Scientist: The target is a Roadblock/LAMTOR2 domain-containing protein from a Planctomycetota bacterium: MIDILQALNQAPGIKGSMIVTEDGLVVQEDLGPTLDKETVSALSANIIMTTKRMISKLGWKTFKRYILSAAYGRIVLHDLNGPFLVVVTDMNIKVDQILIEIASAAKKFQKKKQISG

The starting antibody Fv, numbered sequentially along each chain, is: VH: EVKLVESGGDLVKPGGSLKLSCAASGFTFGGYLMSWVRQTPDKRLEWVATINYLFGLTYYPDSVKGRFTISRDNAKNTLYLQMSSLKSEDTAMYYCARIQSDDEGGMDYWGQGTTVTVSS VL: DIELTQSPSSLTVTAGEKVTMSCKSSQSLYFKSWNKNYLTWYQQKPGQPPKLLIYWASTRDSGVPDRFTGSGSGRDFTLTISSVQAEDLAVYYCQNLLKYPFTFGAGTKLELK

Computed backbone of the complex, before any changes:
């Protein structure tokens, strides 16, 4: 689990990554030195809760990925069928390249879950 | 040239409040993590607060959490530290510092500091 | 919290001598994902703010003379000045930049005879 986060964090522009539950419990983290797991997990839980409420009003059952962009950075949340992969990035990297790497990491987490399972 | 100038240090009584400012120039202020670091009379350095460029995320040590609030105004290129419930142990020179943008390995620019004295 | 212990607390040397000072961390400062040790050295001359000297344990900041060398990894770090100059009179601080809170060591004061 940590090995997948560590590999993901080597992609340029990624500042850290973690696995959280929907209610904000940290399962695993590999956050960069300037990020704090409690702060990022609380923000992630609020984003997940708010997004689920909005998507439900549109008639959708769930969402797969959510990108929240600020002026100088992004948070990406990717549904792992229960827990979420959370990735913090800067703005100096192409989003499509980062999303390919996030999707690859997500597949690896799903495969490990099935094997251990 | 990168320049950081602190202001607002003063003599205050215990329990009082004070707001420090740091005027920044010579760099894209909104893209940097910014910190306050204080130096007590015994010359020890203590990190006081950091504000991230991402969604205004803020971080504090337990010694000031709940009493101090770091904030920034990117339109004015200004960093702030709102201090309340001041104690004698808060007496220090307060520095504004910038954290390097790439991989955040150090505080590469510091202001000259502003002095806060908490005394009866 | 990560505690940093600097030793010695002070040094008195003659100009031109080699100086070595230590910073020991209570926890590893190694971040495996980026293969970096997040230990930073600062120099503070009298009446001045701290100045960044070395980051990532061994990388000199721009404009820092070659006589300053940072080394070590994990929990044990060393700052070496190969030939001390008069302008090196200062207090030297180490700092943890791996995890909040970003704690500092107590400093090593360098004095010249």
């Amino acid at each position: 689990m940590i090995d997948i986060l560590q590999a993901l964090n080597q992609a340029p522009g990624i500042k850290g990554s973690m696995i959280v539950t929907e209610d904000g419990l940290v399962v695993q983290e590999d956050l960069g030195p300037t990020l704090d797991k409690e702060t990022v997990s609380a923000l992630s839980a609020n984003i997940i809760m708010t997004t689920k409420r909005m998507i439900s009003k549109l008639g959708w059952k769930t969402f797969k990925r959510y990108i929240l962009s600020a002026a100088y950075g992004r948070i990406v949340l990717h549904d792992l069928n229960g827990p979420f992969l959370v990735v913090v990035t800067d703005m100096n990297i192409k989003v499509d390249q980062i999303l390919i790497e996030i999707a690859s990491a997500a597949k690896k987490f799903q495969k490990k879950k099935q094997i251990s399972g | 040239e990168v320049k950081l100038v602190e202001s607002g240090g003063d003599l205050v009584k215990p329990g009082g409040s004070l707001k420090l400012s740091c005027a920044a120039s010579g760099f894209t202020f909104g893209g940097y993590l910014m910190s306050w670091v204080r130096q007590t009379p015994d010359k020890r350095l203590e990190w006081v607060a950091t504000i991230n460029y991402l969604f205004g995320l803020t971080y504090y040590p337990d010694s000031v959490k709940g009493r101090f609030t770091i904030s920034r105004d990117n339109a004015k290129n200004t960093l702030y530290l709102q201090m309340s419930s001041l104690k004698s142990e808060d007496t220090a020179m307060y520095y504004c510092a910038r954290i390097q943008s790439d991989d955040e390995g150090g505080m590469d620019y510091w202001g000259q500091g502003t002095t806060v004295t908490v005394s009866s | 919290d990560i505690e940093l212990t600097q030793s010695p607390s002070s040094l008195t040397v003659t100009a031109g001598e080699k100086v070595t000072m230590s910073c020991k961390s209570s926890q590893s400062l190694y971040f495996k994902s980026w293969n970096k040790n997040y230990l930073t050295w600062y120099q503070q001359k009298p009446g001045q703010p701290p100045k960044l000297l070395i980051y990532w344990a061994s990388t000199r900041d721009s404009g820092v003379p070659d006589r300053f060398t940072g080394s070590g990894s994990g929990r044990d770090f060393t700052l070496t000045i190969s030939s001390v100059q008069a302008e090196d009179l200062a207090v030297y601080y180490c700092q943890n930049l791996l995890k909040y809170p970003f704690t500092f060591g107590a400093g090593t004061k360098l004095e010249l005879k």

Colleague: All structures and outcomes here are computed rather than measured, with each effect resting on a prediction of the interface.

Scientist: What happens with heavy-chain L54K and light-chain F31S together?

Colleague: They give a large predicted loss. Heavy-chain Leu54 lies against target Gly73 and Arg74, and light-chain Phe31 covers the target's Asp30 to Pro33, but the variant cannot be placed reliably. A positive charge near that arginine or the missing ring could be responsible.

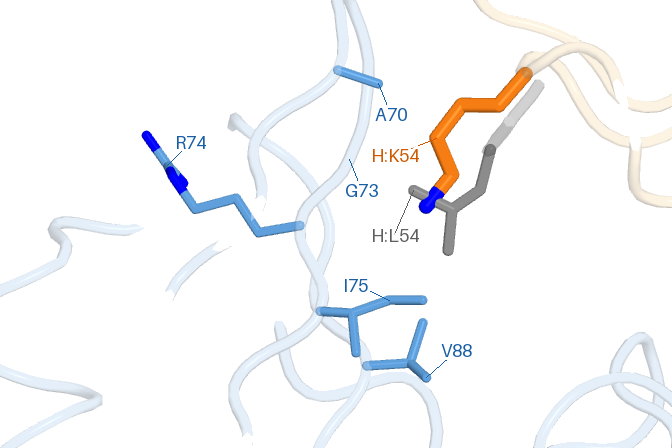
Heavy-chain L54K overlaid on the earlier pose near target Gly73 and Arg74, with the old side chain gray, the new one orange and target residues blue. These views use one predicted model apiece and draw its polar contacts as dashes; the text goes by what most predictions agree on, which may be fewer bonds.

Scientist: And heavy-chain F55L?

Colleague: Predicted binding is reduced. Phe55 spans target Leu68, Ala70 and Ile75, whereas leucine retains only Ile75. Neighboring heavy-chain Leu54 also trades target Gly73 for Lys15 and Asp90. This hydrophobic patch seems to need a broader side chain.

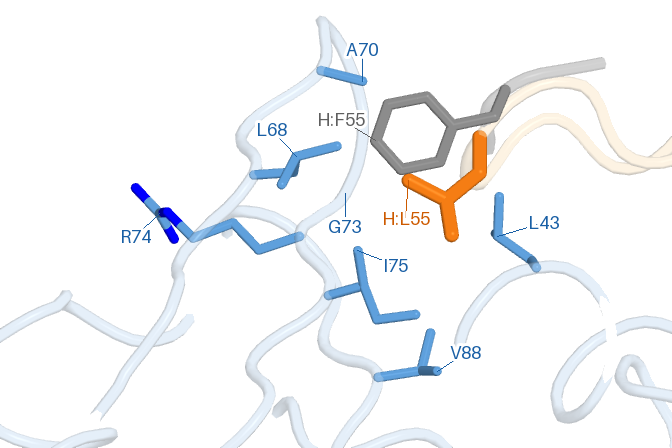
Heavy-chain F55L with target Leu68, Ala70 and Ile75.

Scientist: What about heavy-chain T28S?

Colleague: Predicted binding is essentially unchanged, so the starting design remains the incumbent. Threonine rests against target Tyr72, and serine, a methyl group smaller, only grazes it. That contact apparently contributes little.

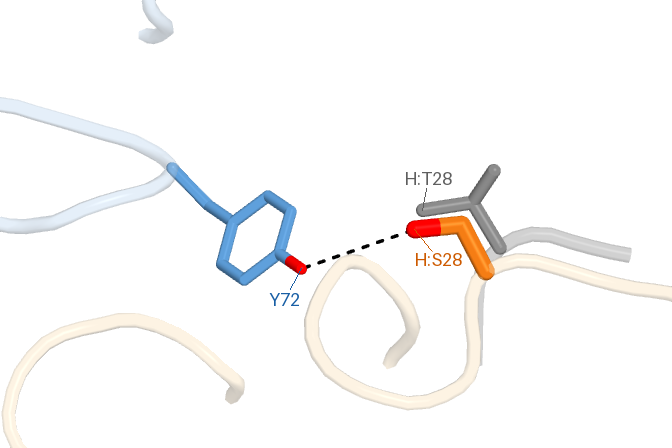
Heavy-chain T28S beside target Tyr72.

Scientist: Suppose the heavy chain takes G30W and F55S.

Colleague: That is expected to be a much weaker binder, with no dependable binding arrangement. Gly30 only skims target Tyr72, and tryptophan may not fit there. Small, polar serine would also leave the patch under Phe55 uncovered, though the two effects cannot be separated.

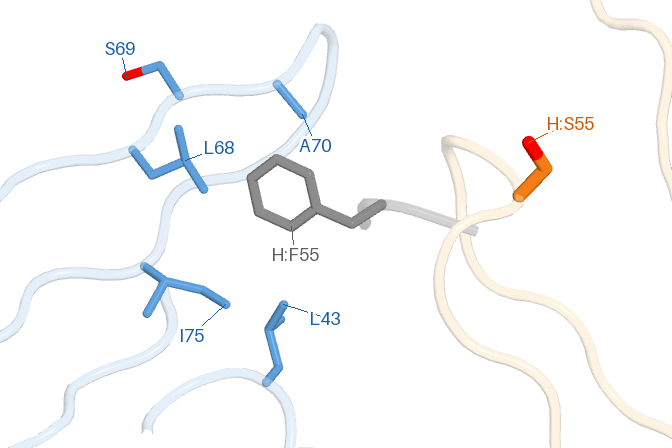
Heavy-chain F55S overlaid on the earlier pose near target Leu68, Ala70 and Ile75.

Scientist: How do heavy-chain L57Y and light-chain Y38W fare?

Colleague: The pair is computed to be strongly unfavorable. Originally heavy-chain Leu57 meets target Thr39, and light-chain Tyr38 meets target Pro33. Both replacements are larger, but the variant's position is too uncertain to show whether either causes crowding.

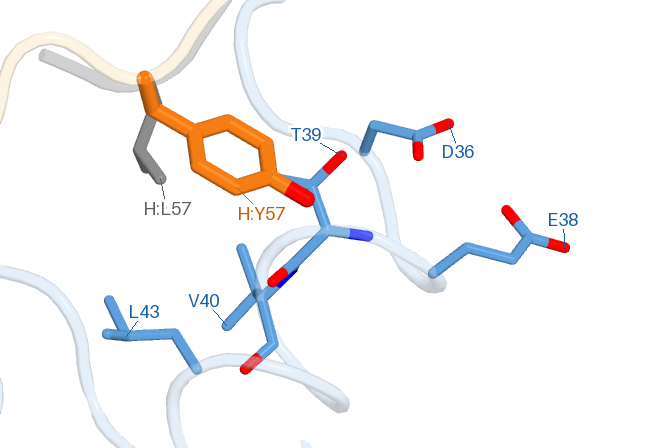
Heavy-chain L57Y overlaid on the earlier pose near target Thr39, Val40 and Leu43.

Scientist: What does light-chain S33G do?

Colleague: It is expected to reduce affinity sharply. Ser33 hydrogen-bonds to target Asp30 and, through its backbone, to target Gln10, while the glycine variant has no convincing fit. Removing the hydroxyl and making the loop more flexible could both contribute.

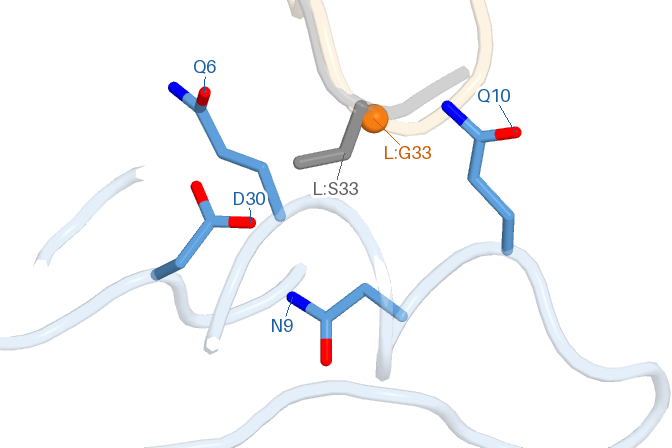
Light-chain S33G overlaid on the earlier pose near target Gln10 and Asp30.

Scientist: Take light-chain S33Y, W34F, L97I and L98Y together.

Colleague: Predicted binding is greatly reduced, and the complex cannot be modelled with confidence. Besides replacing Ser33, this removes Trp34, which hydrogen-bonds to the backbone of target Asn9 and lies against target Lys15, Gly32 and Pro33. Phenylalanine lacks the ring NH for such a bond. The two leucines only brush target Pro33, but no individual change can be blamed.

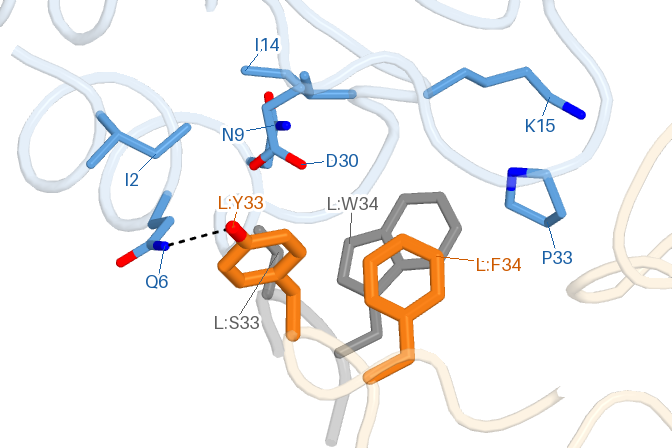
Light-chain W34F and S33Y near target Asn9, Lys15, Asp30 and Pro33.

Scientist: What about heavy-chain Y53R?

Colleague: This is a predicted gain, and it becomes the incumbent. Arginine keeps tyrosine's contact with target Tyr72 and adds a salt bridge to target Asp90. That pairing appears to outweigh any repulsion from the target's nearby Lys15.

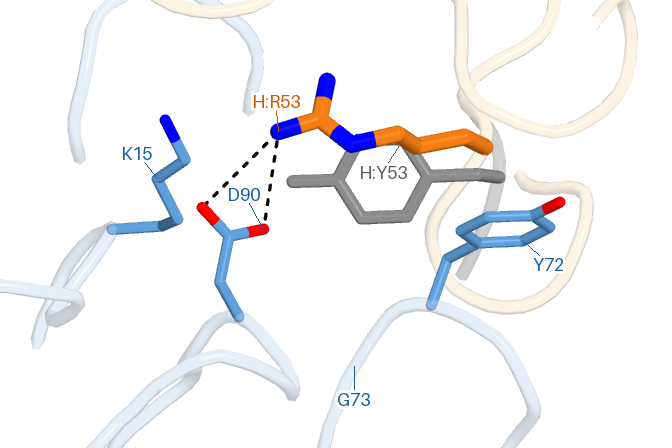
Heavy-chain Y53R among target Lys15, Tyr72 and Asp90.

Scientist: On that background, what do heavy-chain Y59Q and light-chain F31Y do?

Colleague: They are expected to enhance affinity, and both carry forward. Heavy-chain Gln59 stays against target Asp36 and turns a packing contact with target Thr39 into a hydrogen bond. Light-chain Tyr31 keeps the ring's coverage and adds hydrogen bonds to target Asn9, Asp30 and the Leu31 backbone. Light-chain Tyr100 loses target Leu35, but the new polar contacts plausibly more than compensate.

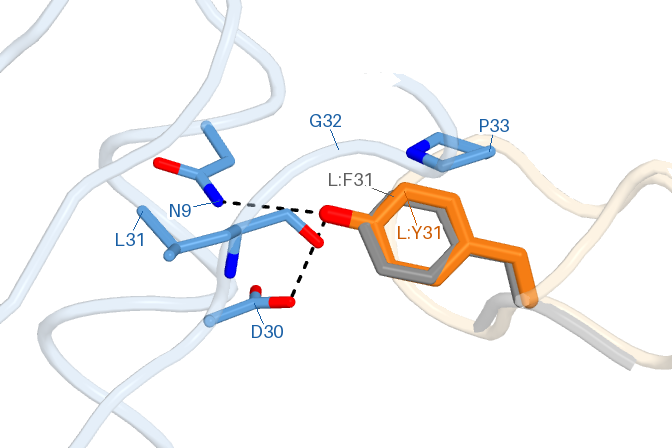
Light-chain F31Y with target Asn9 and Asp30 through Pro33.

Scientist: And heavy-chain L33I?

Colleague: Predicted binding is improved, making this the new incumbent. Leucine and isoleucine both sit against target Thr34. Elsewhere, light-chain Tyr100 gains target Asp36 and heavy-chain Leu57 loses target Thr39. Branching nearer the backbone may give a better fit, but the contacts offer no clear explanation.

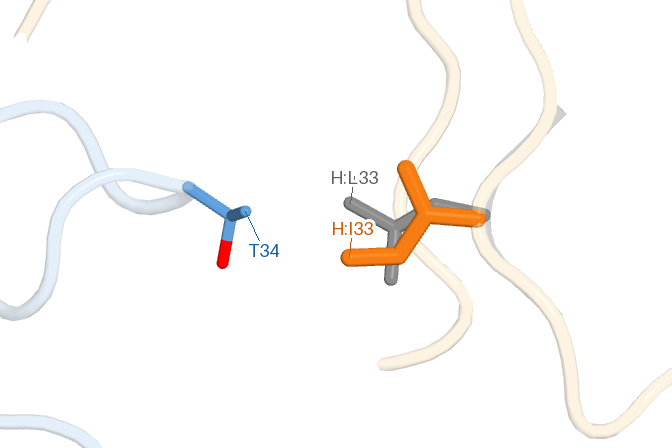
Heavy-chain L33I beside target Thr34.

Scientist: How about heavy-chain T58S with light-chain S33H?

Colleague: The result is a large predicted loss, without a trustworthy placement. Heavy-chain Thr58 hardly reaches target Thr39, whereas light-chain Ser33 hydrogen-bonds to target Asp30. Given the glycine result, replacing that serine is the likelier cause, although this pair cannot establish it.

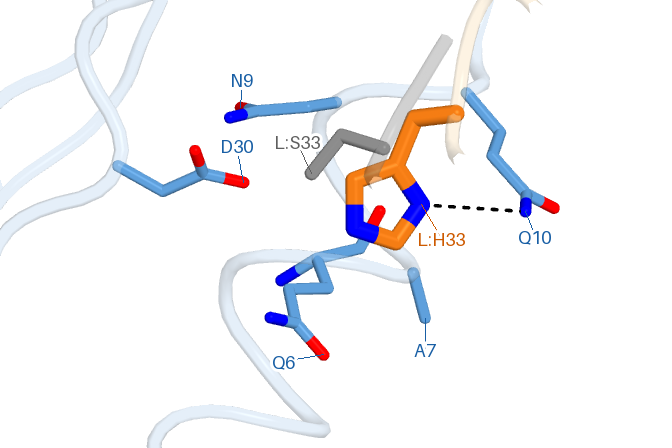
Light-chain S33H near target Asn9, Gln10 and Asp30.

Scientist: What does light-chain F102W do alone?

Colleague: It leaves predicted binding about the same and is not kept. Phenylalanine skims target Pro33, while tryptophan settles against target Thr34, a closer contact that brings no evident benefit.

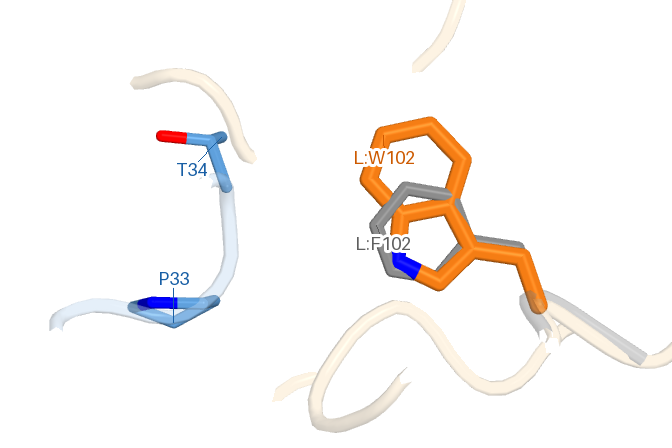
Light-chain F102W near target Pro33 and Thr34.

Scientist: Now combine heavy-chain L54I and L57F with light-chain Y100F and F102W.

Colleague: This variant is expected to be a stronger binder, and all four changes enter the incumbent. In the heavy chain, position 54 switches from target Lys15 to Gly73 and Val88. Phe57 engages target Leu35, Thr39 and Leu43, where leucine only grazed Val40 and Leu43.

Light-chain Phe100 keeps its packing with target Thr34 but gives up the hydrogen bond to that residue's backbone and the contacts with target Leu35 and Asp36. Heavy-chain Glu104 also loses a hydrogen bond to target Thr34, and light-chain Trp102 stays marginal. Better hydrophobic packing may outweigh the lost bonds, but the credit belongs to the group.

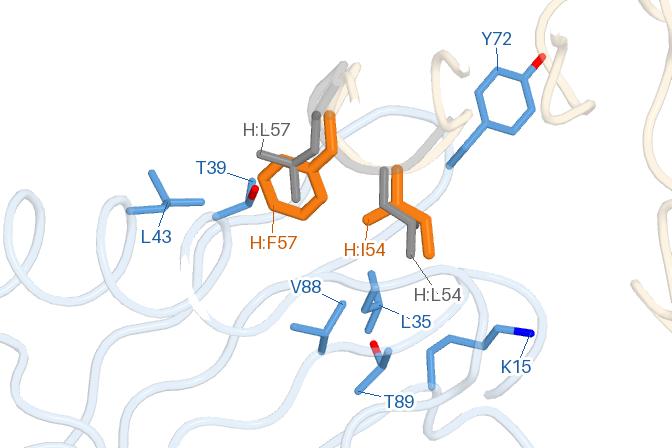
Heavy-chain L54I and L57F with target Lys15, Leu35, Thr39, Leu43 and Val88.

Scientist: What if heavy-chain Q59Y restores the original tyrosine?

Colleague: Predicted binding is effectively unchanged, so glutamine stays. Tyrosine contacts target Asp36 and Thr39, exchanging the hydrogen bond to Thr39 for one to the target's Thr34 backbone. This hints that light-chain F31Y drove the earlier paired gain, though the background now differs.

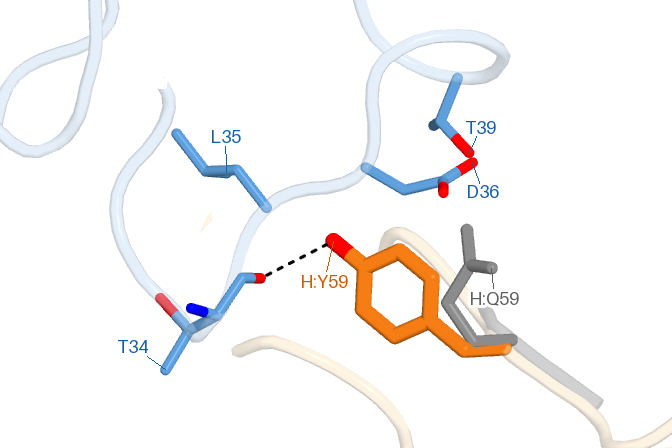
Heavy-chain Q59Y with target Thr34, Asp36 and Thr39.

Scientist: Consider heavy-chain G30Y, I33L and T58A with light-chain F100T.

Colleague: That set is computed to be highly unfavorable. Light-chain Thr100 loses the ring's contact with target Thr34 and only brushes target Asp36. In the heavy chain, Tyr30 makes fuller contact with target Tyr72, Leu33 still meets target Thr34, and position 58 stays peripheral, while Gln59 loses its hydrogen bond to target Thr39. Losing the ring and undoing the favorable isoleucine are both plausible causes.

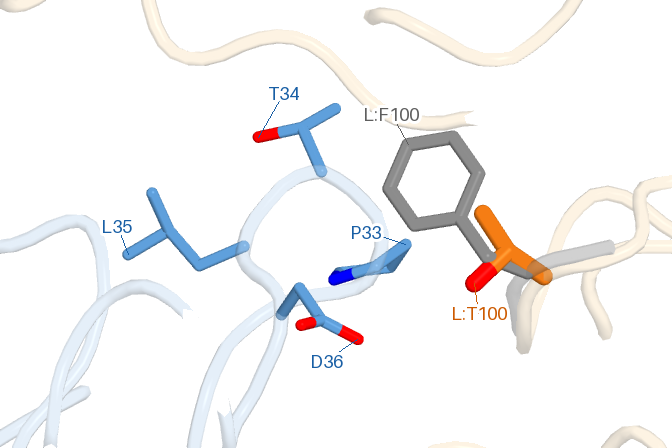
Light-chain F100T beside target Pro33 through Asp36.

Scientist: And light-chain W102V?

Colleague: There is no appreciable predicted gain or loss, and tryptophan is retained. It only skims target Pro33 and Thr34, and valine makes no lasting contact, so this position seems to contribute little.

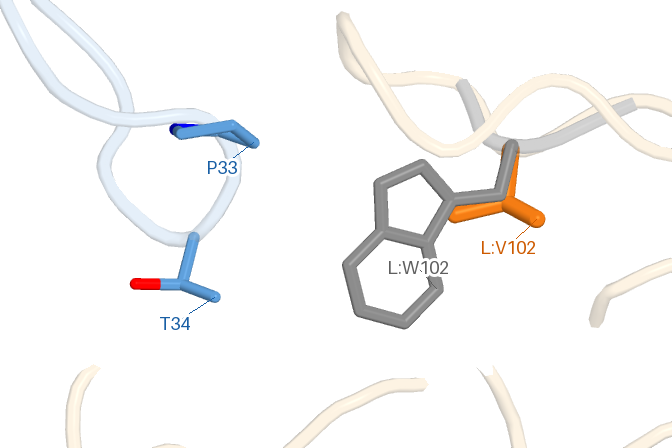
Light-chain W102V near target Pro33 and Thr34.

Scientist: What happens with heavy-chain F57R?

Colleague: It is expected to reduce affinity greatly. Arginine touches and hydrogen-bonds to target Thr39 but abandons Leu35 and Leu43. Heavy-chain Phe55 also loses target Leu68, Ala70 and Arg74. Heavy-chain Glu104 regains its hydrogen bond to target Thr34, yet polar bonds apparently cannot replace so much hydrophobic packing.

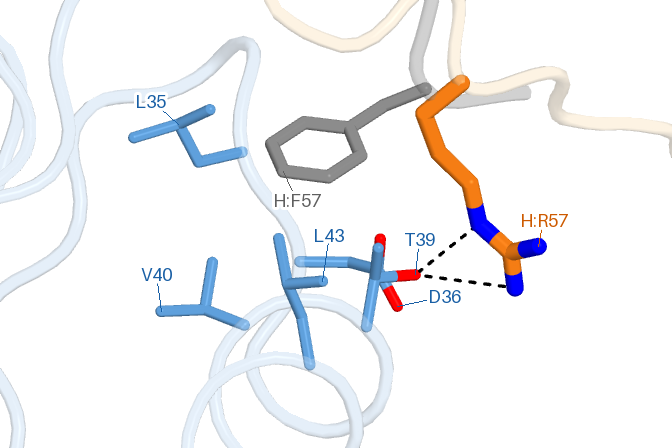
Heavy-chain F57R with target Leu35, Thr39 and Leu43.

Scientist: Which design comes out best overall?

Colleague: The incumbent carrying heavy-chain L33I, Y53R, L54I, L57F and Y59Q with light-chain F31Y, Y100F and F102W. It is expected to be a much stronger binder than the start, and its interface is predicted with confidence.

Its sequence is: VH: EVKLVESGGDLVKPGGSLKLSCAASGFTFGGYIMSWVRQTPDKRLEWVATINRIFGFTQYPDSVKGRFTISRDNAKNTLYLQMSSLKSEDTAMYYCARIQSDDEGGMDYWGQGTTVTVSS VL: DIELTQSPSSLTVTAGEKVTMSCKSSQSLYYKSWNKNYLTWYQQKPGQPPKLLIYWASTRDSGVPDRFTGSGSGRDFTLTISSVQAEDLAVYYCQNLLKFPWTFGAGTKLELK

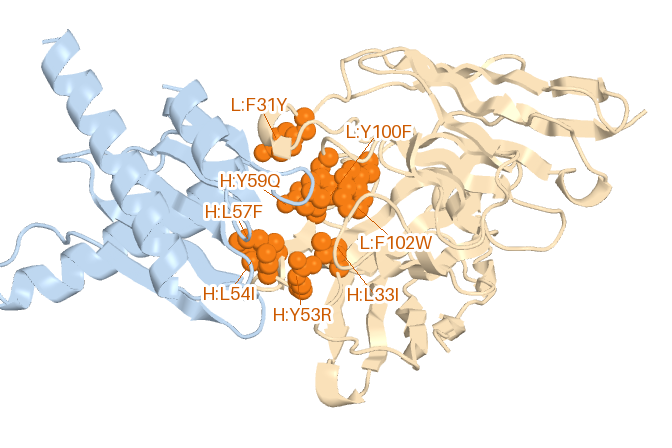
The whole final complex, with the target pale blue, the binder pale orange and side chains that differ from the start as orange spheres.

Scientist: So what does this target want from a binder?

Colleague: The predictions favor aromatic rings at heavy-chain 55, over target Leu68, Ala70 and Ile75, and at heavy-chain 57, against target Leu35 and Leu43, with hydrophobic Ile54 alongside. Salt bridges add to this, from heavy-chain Arg53 to target Asp90 and from heavy-chain Glu104 to target Lys15, a position never varied.

Around the target's Asp30 to Thr34, they favor light-chain Tyr31 and Trp34, rings that also hydrogen-bond, and the small hydroxyl side chain of light-chain Ser33. Heavy-chain Ile33 and light-chain Phe100 pack against target Thr34, and light-chain Tyr38 against Pro33, though the support for several of these choices comes only from grouped changes.

Heavy-chain 28 and 59 and light-chain 102 tolerate the alternatives tried. The predictions argue against shrinking heavy-chain Phe55, putting arginine at heavy-chain 57 or replacing light-chain Ser33, and, less certainly, against bulk at heavy-chain 30 or stripping the rings from light-chain 31 and 100.